Changes to a minibinder against a beta-lactamase hydrolase-like protein

The target was a beta-lactamase hydrolase-like protein from Aliiroseovarius.

Target sequence: MQTRKLDDTITVSHQIAIEDVQAIRDQGFTLLMCNRPDGEDPGQPNWADVQAAAEAVGLKTAFLPVSSREDAIAMREPFLVEMAAADGPVFAYCRTGTRCEILWTLSNS

Starting binder sequence: MKKKDIKNLKIEQFESPREFTVFMMALVGPEQLEEVMEALGLTEEEKKELRRVYKSPNAIDPEDFLERLYRELKRRANQ

Co-folded model of the target and the binder:
Amino acid sequence: MQTRKLDDTITVSHQIAIEDVQAIRDQGFTLLMCNRPDGEDPGQPNWADVQAAAEAVGLKTAFLPVSSREDAIAMREPFLVEMAAADGPVFAYCRTGTRCEILWTLSNS
Amino acid sequence: MKKKDIKNLKIEQFESPREFTVFMMALVGPEQLEEVMEALGLTEEEKKELRRVYKSPNAIDPEDFLERLYRELKRRANQ
């Protein structure tokens, strides 16, 4: 997994594989957030499958997809709710983590 | 990146596609978009596509588009 820690509350990542979910849980993350809509690339895991894997290991999830700036603005309030409700550090992913960082930047301004 | 920076904005001020993408999607508002596109020397086709990234729900992978745009603008600056 290629990851970047933005601050003490959130780490962002490139697209993950299903088998990465256990490692995310084991590293102490409390929420797995997806900011990538389904169907962008061939072979991209569907959110439903990632969510199921997370639930199987006791990792909470959130789905806040972003495909435009307008989507990121619309997801700002749900993002803040999830961050406030999280019991510890959040792991967020999209294609490269950049959409996750955009949402974080918008929410911290 | 303040309004003064936008007037003198150059692609060389960005160290990565990621930095450029965050700037464009998180720090540039709708009222600044046209000025930024002019300052960076976007073609009319590039402007059309970037406007879609701003407003079109579910239509574009903005990371892919903006990474490609960044690389093209850097390539032009080296000519």

All structures and binding outcomes described here were computed predictions, and none was measured experimentally.

1. The candidate with threonine in place of Pro30 and proline in place of Asp61 was predicted to bind more weakly than the starting design. Binder Asp61 had formed salt bridges with target Arg95 and Arg99, which uncharged proline could not replace. Binder Pro30 had only grazed target Arg69, so the lost charge pairs were the likelier cause, although neither change was tested alone.

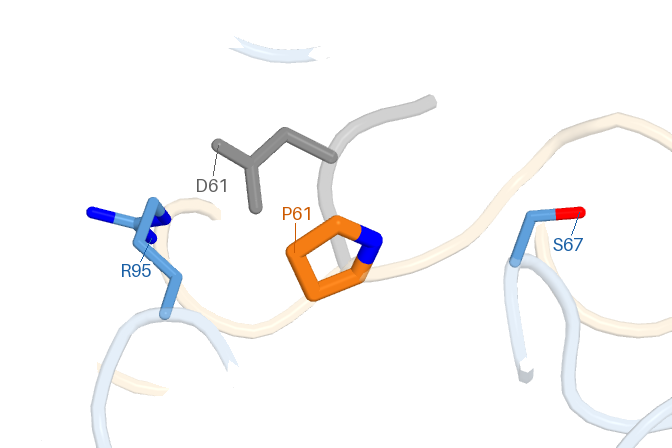
Proline in place of Asp61 near target Ser67 and Arg95, with the earlier binder overlaid on the new pose, the old side chain gray, the new one orange and target residues blue. Here and below, any dashes link polar atoms that lie close in one sampled model; a bond that most other predictions lack is treated as absent in the text.

2. Introducing alanine in place of Met25 left predicted binding about the same, and the starting design was retained. The methionine had rested against target Ser68, Arg69 and Ile102. Alanine kept the Ile102 contact and a backbone hydrogen bond to Arg69, suggesting that a long side chain was dispensable here.

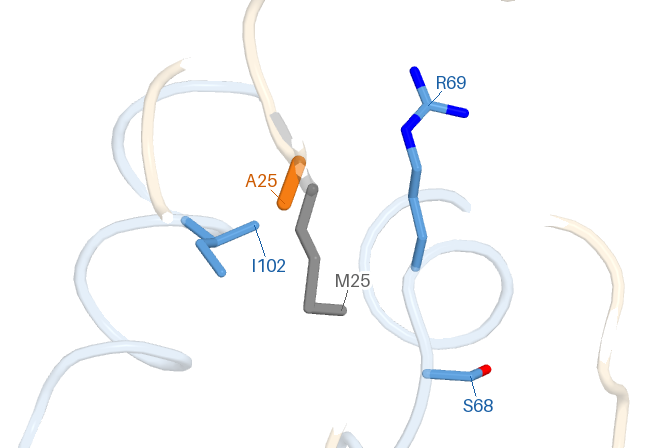
Alanine in place of Met25, with target Ser68, Arg69 and Ile102.

3. For aspartate in place of Met25 and glutamine in place of Glu63, the prediction was a greatly impaired binder. No reliable bound arrangement emerged. Binder Glu63 had formed a salt bridge with target Arg99 and hydrogen bonds with Arg95 and Thr96. Removing its charge, or placing an acid beside the target's nonpolar Ile102, could have been responsible.

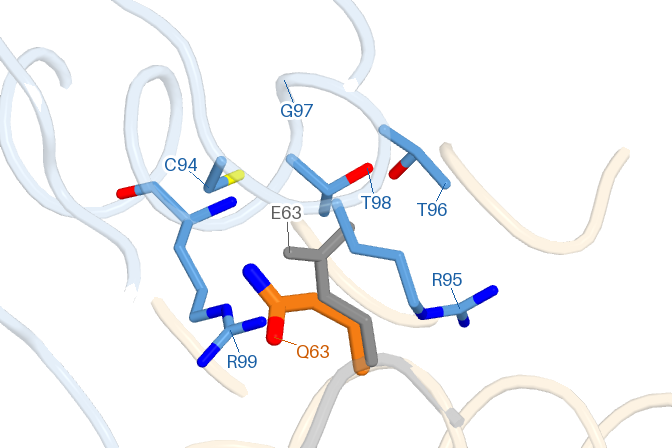
Glutamine in place of Glu63, overlaid on the earlier pose, with target Arg95, Thr96, Thr98 and Arg99.

4. Glutamate in place of Met25 and phenylalanine in place of Leu27 pushed predicted binding sharply downward. The binder could not be placed with confidence, leaving its new contacts unknown. An acid at binder position 25 was again a plausible, though unisolated, cause.

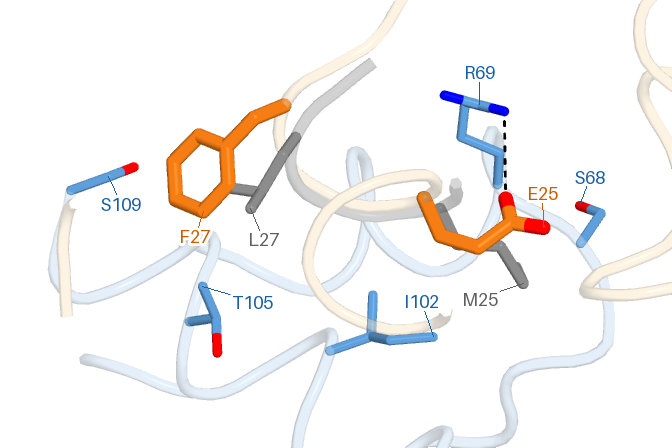
Glutamate in place of Met25 and phenylalanine in place of Leu27, with target Arg69, Ile102 and Thr105.

5. With lysine in place of Thr21 and methionine in place of Leu27, computed binding came out about equal to that of the starting design, which was kept. Both new side chains behaved like their predecessors: the lysine lay against target Thr98, and the methionine only brushed target Thr105.

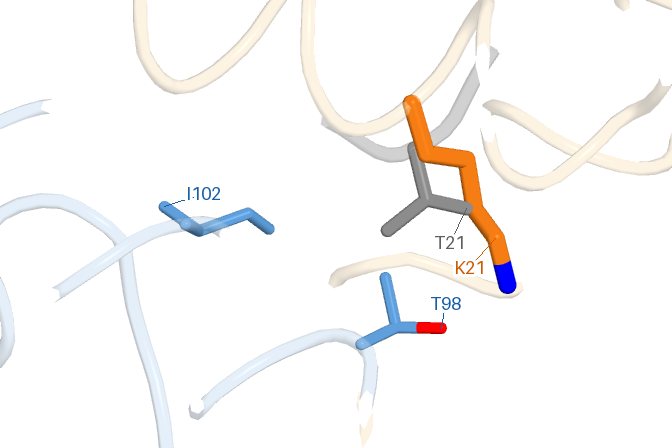
Lysine in place of Thr21, with target Thr98 and Ile102.

6. The candidate with tyrosine in place of Leu27 and isoleucine in place of Pro62 was predicted to bind more strongly and became the best design so far. The aromatic ring settled against target Thr105 and Ser109, where leucine had made little contact. Isoleucine gave up the proline's contacts with target Ser67 and Arg99, but binder Ala59 gained a backbone hydrogen bond with target Ser67, and binder Ile60 met target Arg95. Either region could have supplied the gain.

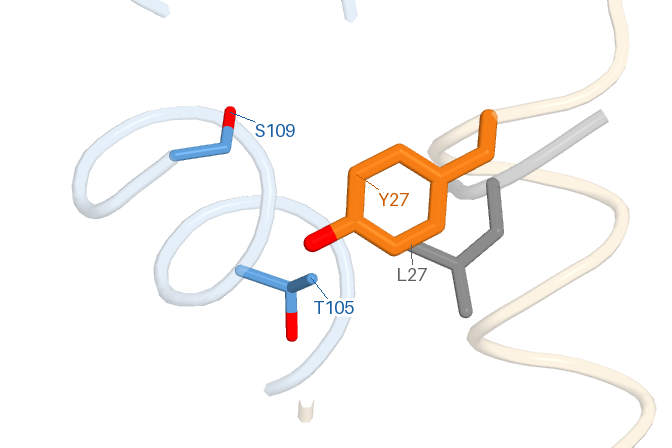
Tyrosine in place of Leu27, with target Thr105 and Ser109.

7. Introducing aspartate in place of Val28 lowered predicted binding relative to the best design so far. The valine's backbone had hydrogen-bonded to target Arg69, whereas aspartate hardly reached that residue despite its complementary charge. Binder Tyr27 also lost its packing against target Thr105 and Ser109, suggesting a local shift.

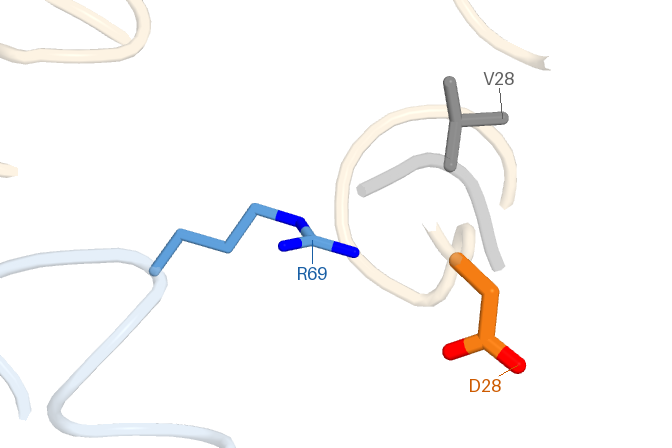
Aspartate in place of Val28, with target Arg69.

8. For histidine in place of Val22 and tyrosine in place of Met25, the prediction was a much poorer binder. Histidine kept the valine's contacts with target Glu101, Ile102 and Thr105 and added a hydrogen bond to Thr105, while tyrosine gained contact with target Ser68. However, binder Ala26 parted from target Leu106, and binder Tyr27 from target Ser109. Crowding was possible, but the contacts did not explain so large a loss.

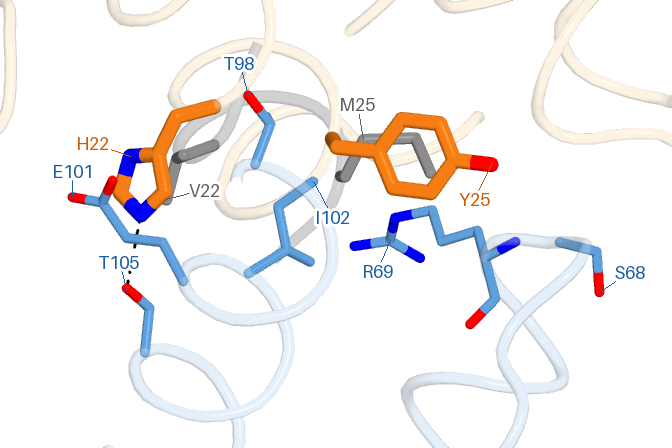
Histidine in place of Val22 and tyrosine in place of Met25, with target Ser68, Glu101, Ile102 and Thr105.

9. Glutamate in place of Met25 and serine in place of Tyr27 moved predicted binding downward. Glutamate kept the backbone hydrogen bond to target Arg69 but no longer packed against it, and the small serine lost the ring's contacts with target Thr105 and Ser109. Both losses may have contributed.

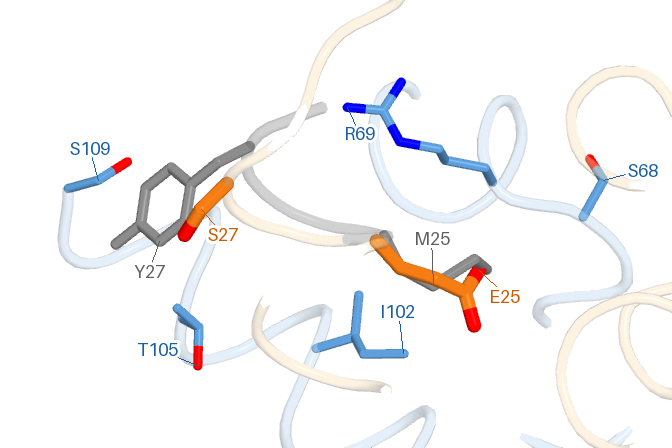
Glutamate in place of Met25 and serine in place of Tyr27, with target Arg69, Ile102, Thr105 and Ser109.

10. With arginine in place of Val22 and asparagine in place of Ala59, modelled binding came out far weaker than for the best design so far. No dependable complex was obtained. Valine had fitted against target Glu101, Ile102 and Thr105, and alanine against target Ser67 and Arg99, so either site may have been unsuited to a larger polar residue.

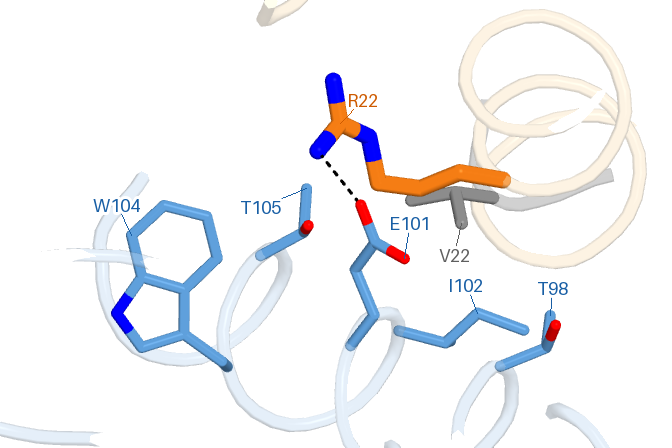
Arginine in place of Val22, with target Glu101, Ile102 and Thr105.

11. The candidate with histidine in place of Tyr27 was predicted to be comparable to the best design so far, and tyrosine was retained. Histidine only skimmed target Thr105 and Ser109, implying that the tyrosine's closer packing there was not essential.

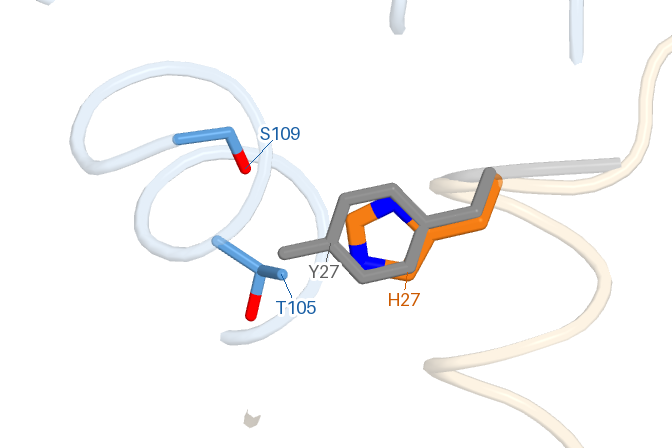
Histidine in place of Tyr27, with target Thr105 and Ser109.

12. Introducing glutamine in place of Asn58 and histidine in place of Ile60 reduced predicted binding. Binder position 58 stayed in marginal contact with target Ser67, while histidine largely lost the isoleucine's packing against target Glu40 and Arg95. That was the visible difference, but it was not established as the cause.

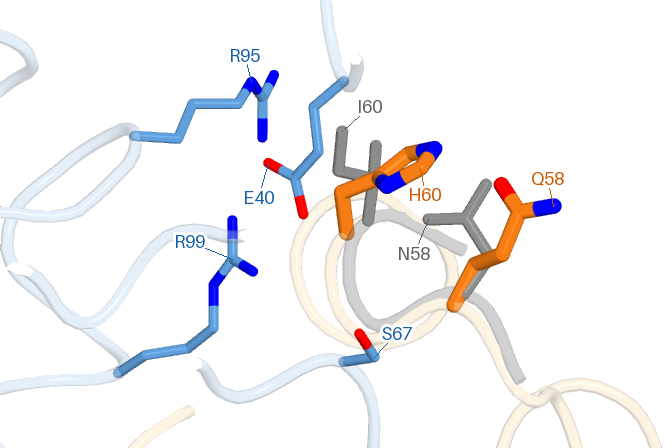
Glutamine in place of Asn58 and histidine in place of Ile60, with target Glu40, Ser67 and Arg95.

13. For lysine in place of Val22, the prediction was a severely impaired binder. Lysine gained a salt bridge with target Glu101, yet it lost contact with target Thr105, as did binder Ala26 and Tyr27. This single change suggested that a compact nonpolar side chain seated the binder's first helix against the target, and that a new charge pair could not compensate for disturbing the fit.

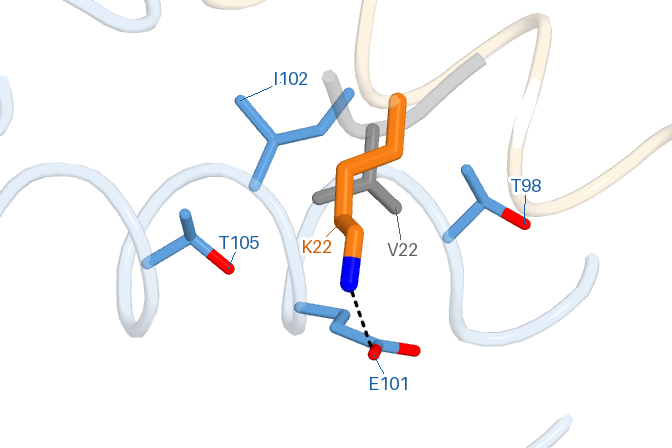
Lysine in place of Val22, with target Glu101, Ile102 and Thr105.

14. Histidine in place of Thr21 pushed predicted binding upward and was carried forward. The ring kept the threonine's contact with target Thr98 and also reached Ile102, plausibly covering more nonpolar surface. Binder Glu63 gained a salt bridge with target Arg95, while binder Tyr27 lost its packing against target Ser109.

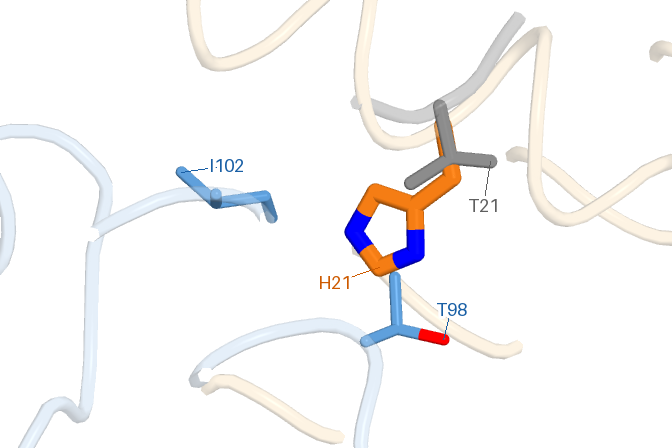
Histidine in place of Thr21, with target Thr98 and Ile102.

15. With arginine in place of Val22 and glutamine in place of Met25, computed binding came out much weaker than for the best design so far. Arginine paired with target Glu101 and exchanged packing against Thr105 for a hydrogen bond, while glutamine lost the methionine's packing against target Arg69. The resemblance to candidate 13 pointed to binder position 22, without excluding a role for glutamine.

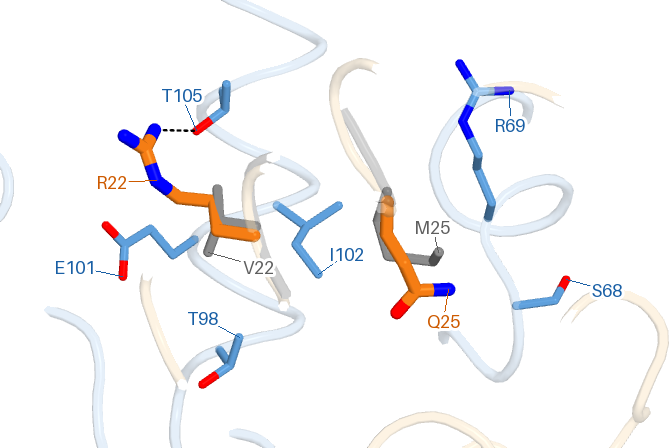
Arginine in place of Val22 and glutamine in place of Met25, with target Arg69, Glu101 and Thr105.

16. The candidate with lysine in place of both Glu35 and Ala39 was predicted to be a stronger binder, and both changes were kept. Neither position, in the binder's second helix, contacted the target consistently before or after. Elsewhere, binder Tyr54 gained a hydrogen bond to target Arg69 and binder Ala26 met target Ile102, while losses included the salt bridge between binder Glu63 and target Arg99. The effect was presumably indirect.

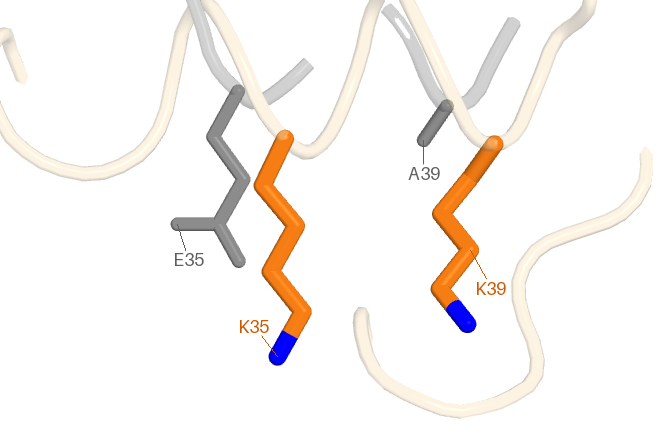
Lysine in place of Glu35 and Ala39, with no target residue near enough to be shown.

17. Introducing threonine in place of Ser56 and serine in place of Ala59 greatly lowered predicted binding. Binder position 56 remained peripheral, and the new serine added hydrogen bonds to target Ser67 and Arg99. However, binder Met25 lost its packing against target Arg69, binder Tyr54 its hydrogen bond to that residue, and binder Ala26 its contact with target Ile102. The local gains may have come at the expense of the wider fit.

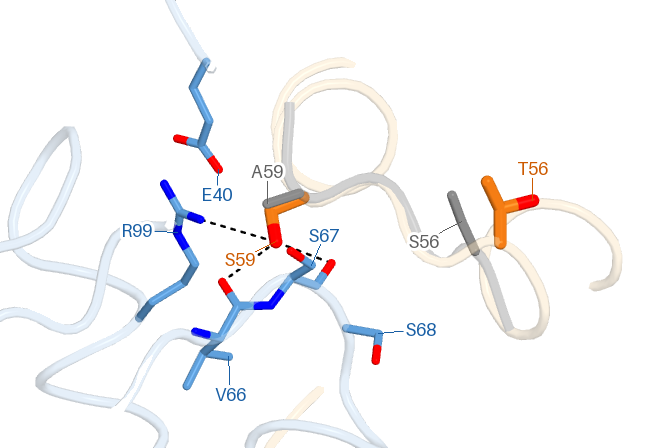
Threonine in place of Ser56 and serine in place of Ala59, with target Ser67, Ser68 and Arg99.

18. For tyrosine in place of Lys4 and lysine in place of Ile60, the prediction was an improved binder, and both changes were adopted. Neither new side chain held a steady target contact, so the isoleucine's packing against target Glu40 and Arg95 appeared dispensable. Binder Met1 now lay against target Trp104 and Thr105. That added packing may have helped, but could not be assigned to either change.

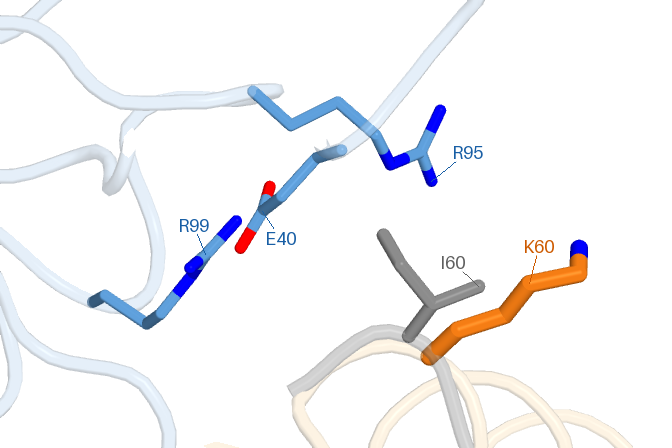
Lysine in place of Ile60, with target Glu40, Arg95 and Arg99.

Candidate 18 was the best design overall, with a confidently modelled interface and far better predicted binding than the starting design. It carried Tyr4, His21, Tyr27, Lys35, Lys39, Lys60 and Ile62.

Final binder sequence: MKKYDIKNLKIEQFESPREFHVFMMAYVGPEQLEKVMEKLGLTEEEKKELRRVYKSPNAKDIEDFLERLYRELKRRANQ

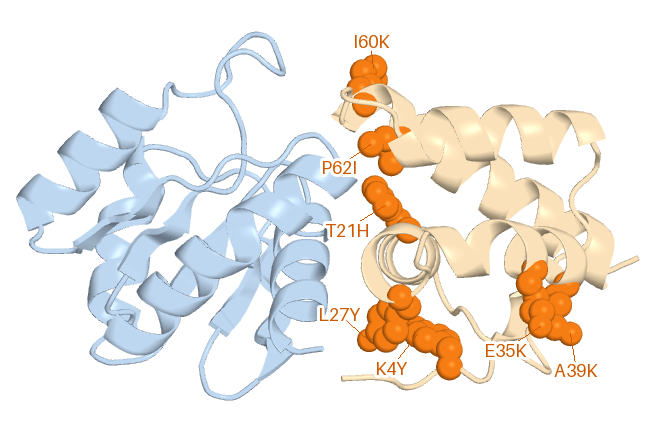
The final complex, with the target pale blue, the binder pale orange and side chains that differ from the start shown as orange spheres.

The predictions favored a binder whose first helix lay closely along the target helix spanning Thr98 to Leu106. Compact nonpolar residues formed its center, with binder Val22 against target Glu101 and Ile102, and binder Ala26 against target Ile102, Thr105 and Leu106. Histidine was preferred to threonine at binder position 21, while position 25 accepted methionine or alanine, and position 27 tyrosine or histidine. Binder Arg18 paired with target Glu101, binder Tyr54 hydrogen-bonded to target Arg69, and binder Met1 covered target Trp104, although these binder residues, like Ala26, were never varied. A second patch set the binder's small Ala59 against target Ser67 and Arg99, and its acidic Glu63 against target Arg95; both preferences were inferred from paired changes.

The predictions most clearly disfavored long or bulky polar side chains at binder position 22, and also aspartate at position 28. Paired changes further argued against acids at position 25, larger polar residues at position 59, and removal of the acids at positions 61 and 63. An added hydrogen bond or salt bridge often failed to improve predicted binding when packing along the first helix was lost.